# Side-chain swaps in a nanobody against BolA

The target is the bacterial DNA-binding transcriptional regulator BolA.

Target sequence: MTTTTTRKDSIQSKLLHALAPVHLDVENESRMHSVPVGSETHFKVLVVSEAFRGLSPVERHRRVNEILREEFRAGLHALTIRAMTPDEWERQGGAGFQSPACLGGSKADPGAKSG

Starting nanobody, numbered sequentially along the chain: QVQLVESGGGLVQPGGSLRLSCAASGFDFSKSYMSWVRQAPGEGFEWVSSISTKGKVVDGDSAKGRFTTSRDDAKNTLYLQMSNLQPEDTGVYYCATMQRRSPGNYKPSWGQGTQVTVSS

Predicted structure:
Amino acid sequence: MTTTTTRKDSIQSKLLHALAPVHLDVENESRMHSVPVGSETHFKVLVVSEAFRGLSPVERHRRVNEILREEFRAGLHALTIRAMTPDEWERQGGAGFQSPACLGGSKADPGAKSG
Amino acid sequence: QVQLVESGGGLVQPGGSLRLSCAASGFDFSKSYMSWVRQAPGEGFEWVSSISTKGKVVDGDSAKGRFTTSRDDAKNTLYLQMSNLQPEDTGVYYCATMQRRSPGNYKPSWGQGTQVTVSS
């Protein structure tokens, strides 16, 4: 199996393989930093998986970082992670990397959780 | 003992259609989220779509407007209806799900895949 594999593709493949997500969005953000054109050093990830059920935000970040440890060794410098369960994703309307315009930032709605 | 078997792939011309099936056994299909994932020759995996236990579908960019994902819980079968296929849709299509083996021990299950070839 020979291919030209970008870091974006490697991140996607590793997350898909490890987490069987119901939603995955991987975005290269390197050009928004002072790095050479074509760099693959800064990424944003939205990953929705049952594997995060029962995990705290810190544990979810640790899980993703462990899955991607070879990418960090190979040059991944910064990773912004949004990791949620399918239920959490559905309560947020299933939106991708969207920020509400009001109040200058993202605002979680605590009343969206039932339970 | 978990088994996922994809079928329905084949060779089609650009603009053509195929319906893929994924037969599931060895787990409670009706209580599992299911995903379609594909891999083009020499490339990494790409998420295609997912479907919830209640039938809600989330499409990846490649699937929007062209692919329809559905499930039949009575038959333990996941479907992918593909239309307006293009050469970049060529690849092996897999169904996948996350299995909880024990508390804190999750393992993904994947099928063997079915080949889709779109030849221009």

All structures and binding outcomes here came from computation, and none was measured.

## CDR3 and the edge of CDR2

In round 1, Tyr106Arg/Pro108Trp likely disfavored complex formation, and strongly, so the starting design stayed as the baseline for further swaps. In CDR3, Tyr106 had rested against the target's Glu50 and Ala51, and Pro108 against its Ala18. The variant could not be placed reliably, and neither swap could be singled out.

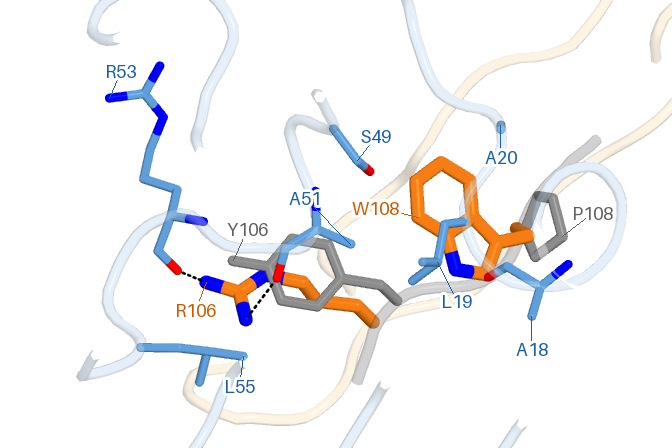
Tyr106Arg/Pro108Trp near the target's Ala18, Ala51 and Arg53, with old side chains gray, new ones orange and target residues blue. Throughout, dashed lines are the polar contacts of just the one model drawn; some don't hold up in repeat predictions, and the text doesn't count them.

After Val58Arg in round 2, predicted binding remained comparable, and the baseline stood. This CDR2 position traded the target's His23 for its Trp89 and Gly94, while the binder's Tyr33 lost a hydrogen bond to target Asp87. Gains and losses may have canceled.

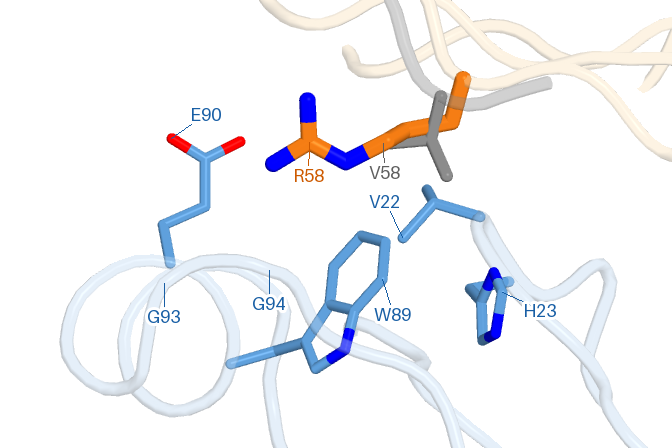
Val58Arg with the target's His23, Trp89 and Gly94.

Versus the baseline, round 3's Ala96Leu/Tyr106His was predicted to bind about equally well and was not kept. In CDR3, the larger Leu96 reached target Ala20, which alanine had only grazed. His106 retained the target's Glu50 and Ala51 and added a hydrogen bond to its Arg53 backbone, but the extra contacts brought no net benefit.

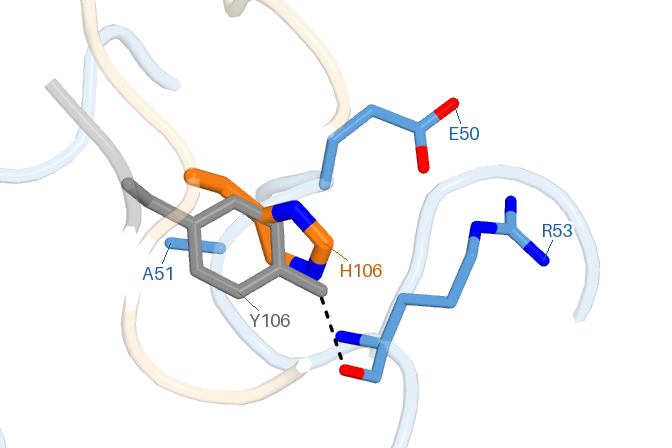
Tyr106His with the target's Glu50, Ala51 and Arg53.

## The loops around target Val22 and Glu50

With Tyr33Phe in round 4, the binder was expected to grip more loosely, so tyrosine stayed. The CDR1 ring still lay against the target's Val22 and Pro86, but lost contact with its Glu50 and the hydrogen bond to its Asp87. That bond had also vanished in round 2 at no net cost, so it may be only part of the explanation.

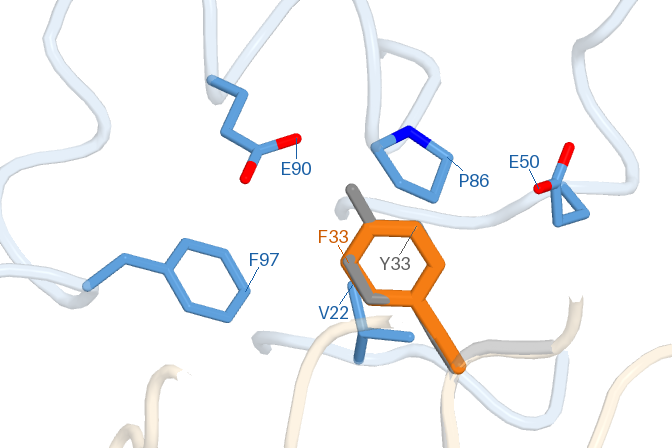
Tyr33Phe near the target's Val22, Glu50 and Pro86, with the old binder laid onto the new pose.

Predicted affinity for round 5's Ser50Glu fell sharply, and the swap was dropped. Ser50 in CDR2 had nestled against target Val22 and hydrogen-bonded to the backbone there and at target Pro21. Glutamate gave no credible complex, plausibly because a long, charged side chain did not fit so close to the target's main chain.

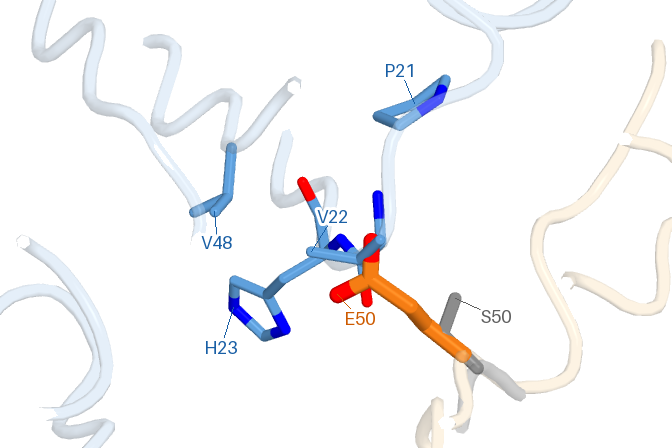
Ser50Glu near the target's Pro21 and Val22, with the variant laid onto the earlier pose.

In round 6, Tyr106Lys likely favored complex formation and became the baseline. Tyrosine's packing on the target's Glu50 and Ala51 gave way to a hydrogen bond between the Lys106 backbone and target Arg63. The binder's Arg100 moved against target Glu50, though also near the like-charged target Arg53. With neighboring contacts shifting too, the benefit seemed to come from CDR3 settling differently, since the lysine itself formed no salt bridge.

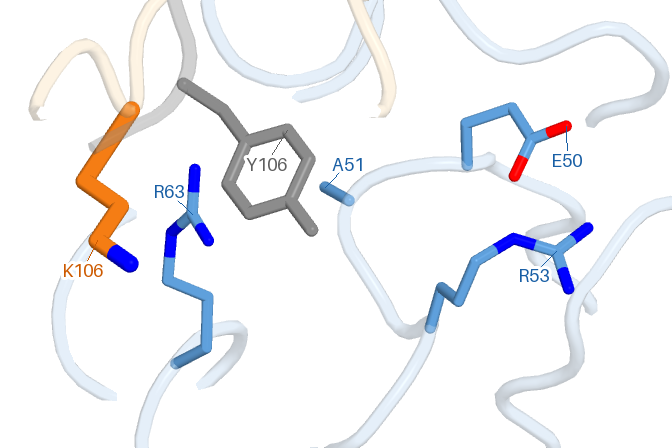
Tyr106Lys with the target's Glu50, Ala51, Arg53 and Arg63.

## CDR1 and CDR2 against the target's strand and helix

Modelled binding deteriorated badly after Tyr33Thr/Ser52Lys in round 7, and the pair was discarded. Tyr33 had by then spanned the target's Val22, Pro86 and Glu90, hydrogen-bonding to the last, while Ser52 in CDR2 only brushed that glutamate. No dependable pose emerged. Losing the ring was a plausible cause, but lysine's share was unknown.

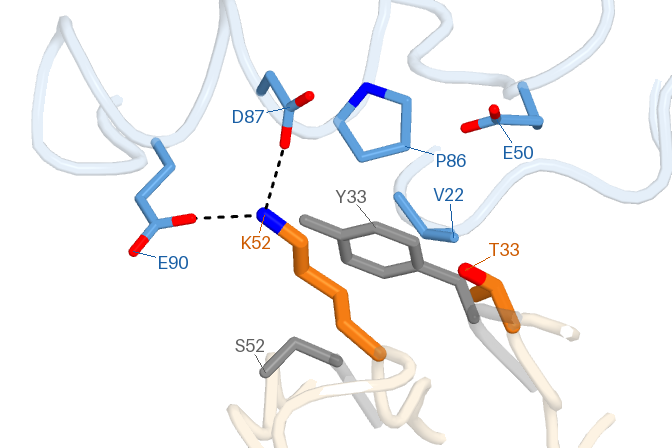
Tyr33Thr/Ser52Lys with the target's Val22, Pro86 and Glu90.

Against the baseline, round 8's Ser50Thr was predicted to bind worse and was set aside. Threonine preserved serine's packing and backbone hydrogen bond at target Val22, but the binder's Ser35 lost its bond to the target's Pro21 backbone. One extra methyl group may have nudged the surfaces out of register.

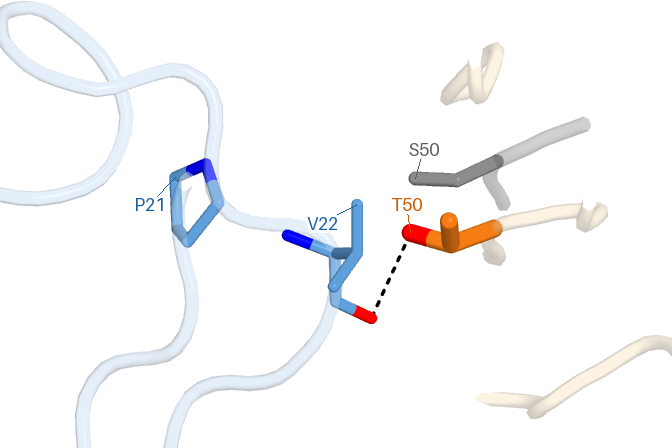
Ser50Thr with the target's Pro21 and Val22.

Once Ser50Trp was made in round 9, the computed grip was far looser, so serine remained. Its snug contact with target Val22 gave way to no trustworthy pose at all. Three larger replacements had now fared worse, suggesting a tight limit on space.

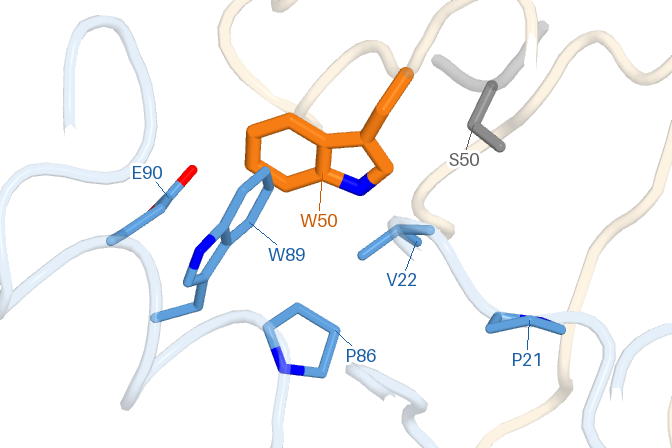
Ser50Trp with the target's Pro21, Val22 and Pro86.

Predicted affinity went up for Tyr33Trp/Val58Tyr in round 10, and both were carried forward. Trp33 kept the target's Val22, Pro86 and Glu90 and also reached its Trp89, but gave up the hydrogen bond to Glu90. Tyr58 lay against Trp89, as valine had in this baseline, and supplied its own bond to Glu90. The broad indole and the phenol may have complemented each other, though neither was tried alone.

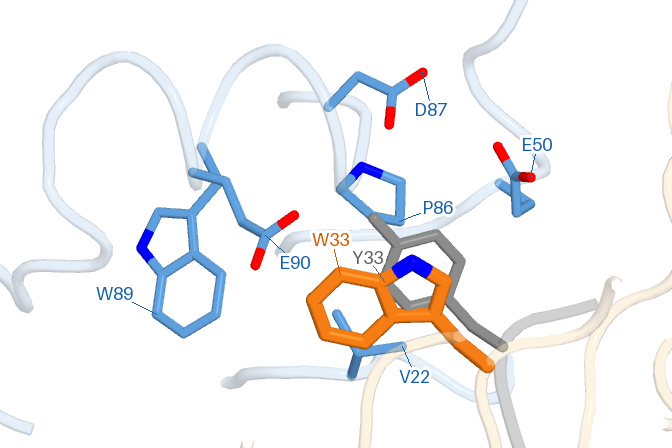
Tyr33Trp with the target's Val22, Pro86, Trp89 and Glu90.

Ser35Arg, in round 11, likely disfavored complex formation and was not adopted. This CDR1 position exchanged its hydrogen bond to the target's Pro21 backbone for a bond and packing at target Ala20. As in round 8, losing the Pro21 bond accompanied a decline, hinting that a short side chain held this loop best.

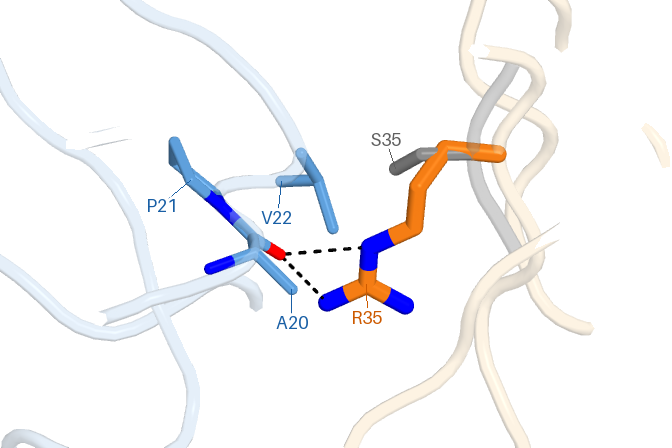
Ser35Arg with the target's Ala20, Pro21 and Val22.

## CDR3 and its surroundings

Computed binding deteriorated markedly with round 12's Asn105Ile/Pro108Asp, leaving the baseline unchanged. Asn105 had lacked a steady partner, whereas Ile105 touched the target's Leu55 and Arg63. Pro108 had covered the target's Ala18, Leu19 and Ala20, but aspartate kept only Ala20. A charge on this nonpolar patch, or the loss of proline's rigidity, may have been costly, although isoleucine could not be cleared.

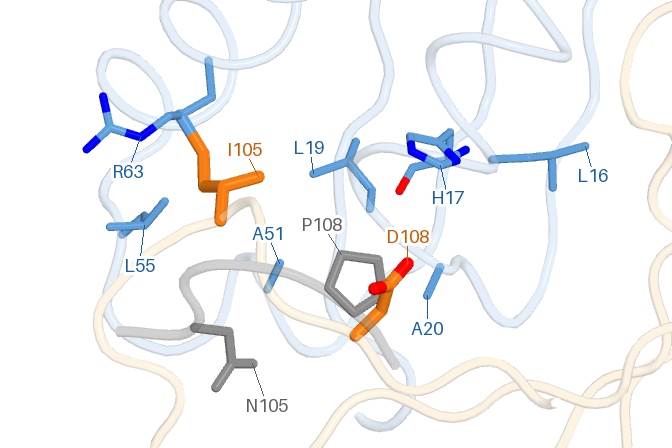
Asn105Ile/Pro108Asp with the target's Leu19, Ala20, Leu55 and Arg63.

Relative to the baseline, Ala96Leu/Arg100Lys in round 13 was modelled as the weaker binder and was dropped. Leu96 again reached target Ala20. Arg100 had lain against the target's Glu50 and Arg53, while lysine hardly reached Glu50. Since Leu96 had been part of a neutral pair earlier, I suspected the loss of arginine's broad, flat tip, which an equal charge might not replace.

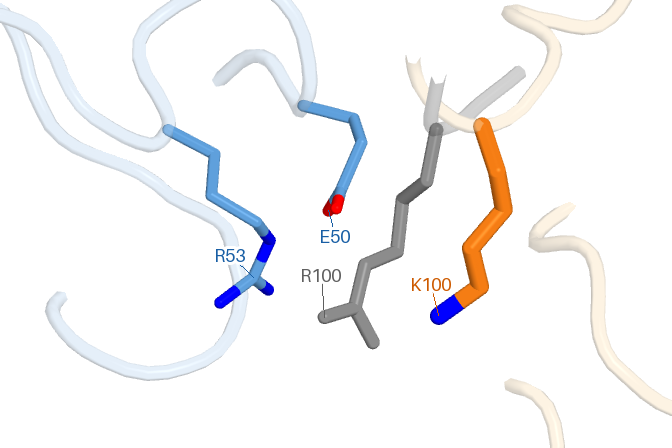
Arg100Lys with the target's Glu50 and Arg53.

With Ser32Asn/Pro103Thr in round 14, the binder was expected to grip more tightly, and this became the baseline. Neither position 32 in CDR1 nor position 103 in CDR3 touched the target consistently, before or after. The contacts did not explain the gain.

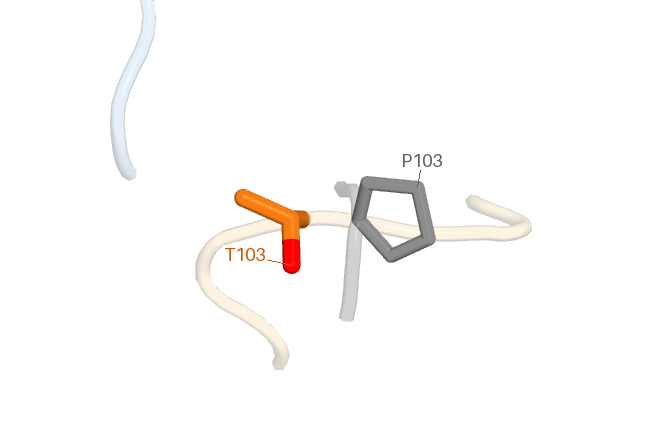
Pro103Thr, with no target residue close enough to be drawn.

Predicted affinity went down for round 15's Ser102Gln/Pro108Leu, so neither was kept. Gln102 lost serine's faint touch on target Arg53. Leu108 added target Ala20 to proline's contact with target Ala18, but the binder's framework Trp110 came away from target Leu16. A nonpolar substitute may thus have been insufficient if proline was shaping the loop, though position 108 was never changed alone.

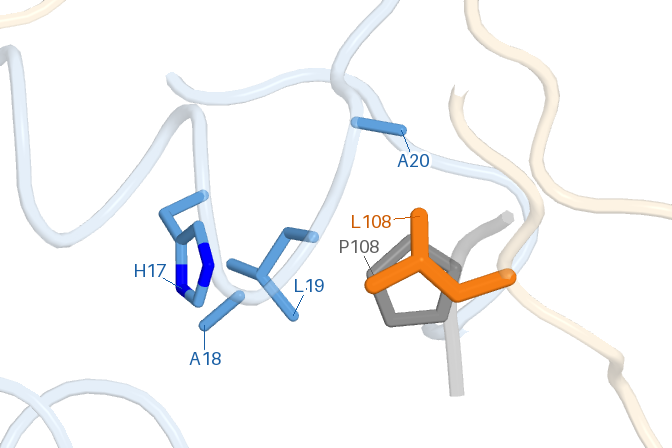
Pro108Leu with the target's His17, Ala18 and Ala20.

In round 16, Lys106Tyr/Lys107Thr likely disfavored complex formation and was rejected. In this baseline, Lys106 had touched target Ala51 and hydrogen-bonded to the target's Arg53 backbone. Tyrosine packed on both and on target Glu50, but lost the bond, and the binder's Arg100 left Glu50. Position 107 had no steady contact either way. This echoed round 6, suggesting that tyrosine competed with Arg100 for the glutamate.

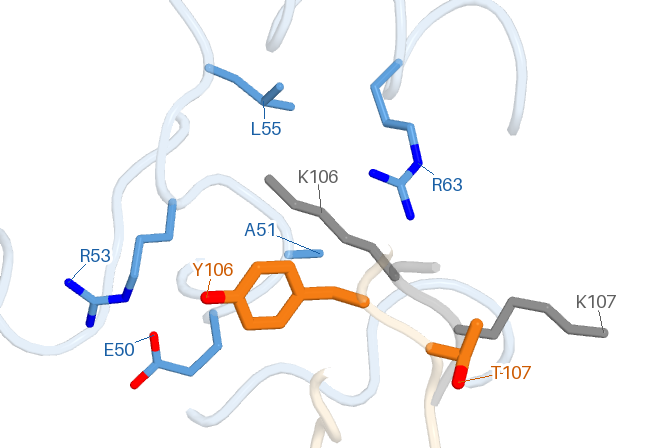
Lys106Tyr/Lys107Thr with the target's Glu50, Ala51 and Arg53.

After Trp33Glu/Arg100Leu in round 17, predicted binding deteriorated severely, and the baseline held. The swaps removed the indole resting on the target's Val22, Pro86, Trp89 and Glu90, along with an arginine that by then formed a salt bridge with target Asp87. No reliable complex was found. Either loss could have mattered, as could placing a negative charge near the target's acidic residues.

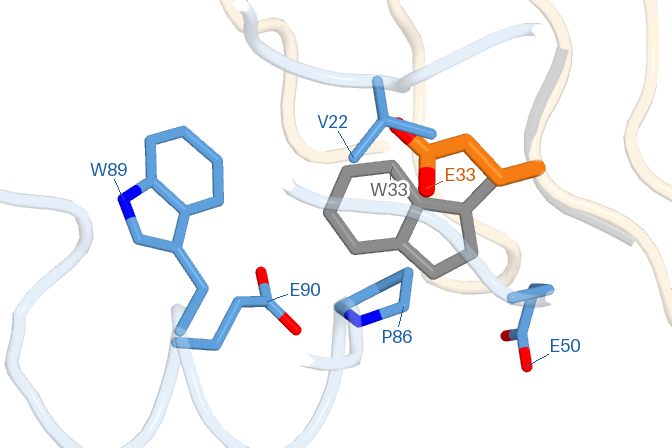
Trp33Glu near the target's Val22, Pro86, Trp89 and Glu90, with the variant laid onto the earlier pose.

## What BolA wants from a binder

The best design came from round 14 and carried Ser32Asn/Tyr33Trp/Val58Tyr/Pro103Thr/Tyr106Lys. It was predicted to bind far better than the start, with a confidently modelled interface.

Final sequence: QVQLVESGGGLVQPGGSLRLSCAASGFDFSKNWMSWVRQAPGEGFEWVSSISTKGKVYDGDSAKGRFTTSRDDAKNTLYLQMSNLQPEDTGVYYCATMQRRSTGNKKPSWGQGTQVTVSS

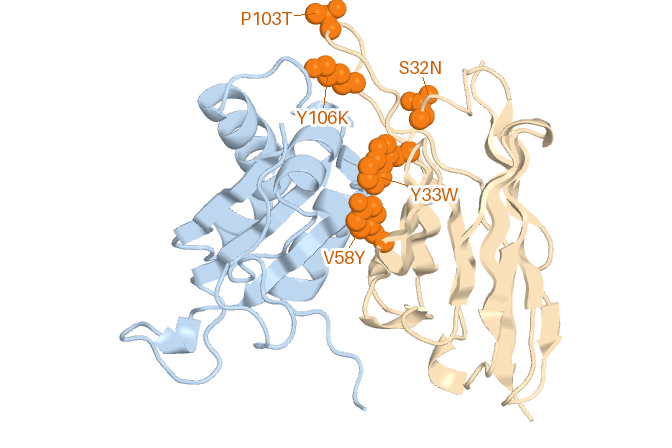
The final complex, with the target pale blue, the binder pale orange and side chains that differ from the start as orange spheres.

The predictions favored a large aromatic at binder position 33, over the target's Val22, Pro86, Trp89 and Glu90, paired with a tyrosine at 58 that hydrogen-bonded to Glu90. They favored small serines at binder positions 35 and 50, bonding to the target backbone at Pro21 and Val22.

In CDR3, the preferred set was Arg100 by the target's Glu50 and Asp87, Lys106 by its Arg53 backbone and Pro108 on its Ala18. The binder's Phe45, Trp47 and Trp110 covered the target helix around Leu16, and its Met98 lay on the target's Leu19, Glu50 and Ala51, but none of these was varied.

The predictions argued against larger side chains at binder positions 35 and 50 and against phenylalanine at 33. On the evidence of paired swaps only, they also discouraged removing the ring at 33 or replacing Arg100 or Pro108. Extra contacts were no guarantee of better predicted binding, especially when a neighbor lost its hold.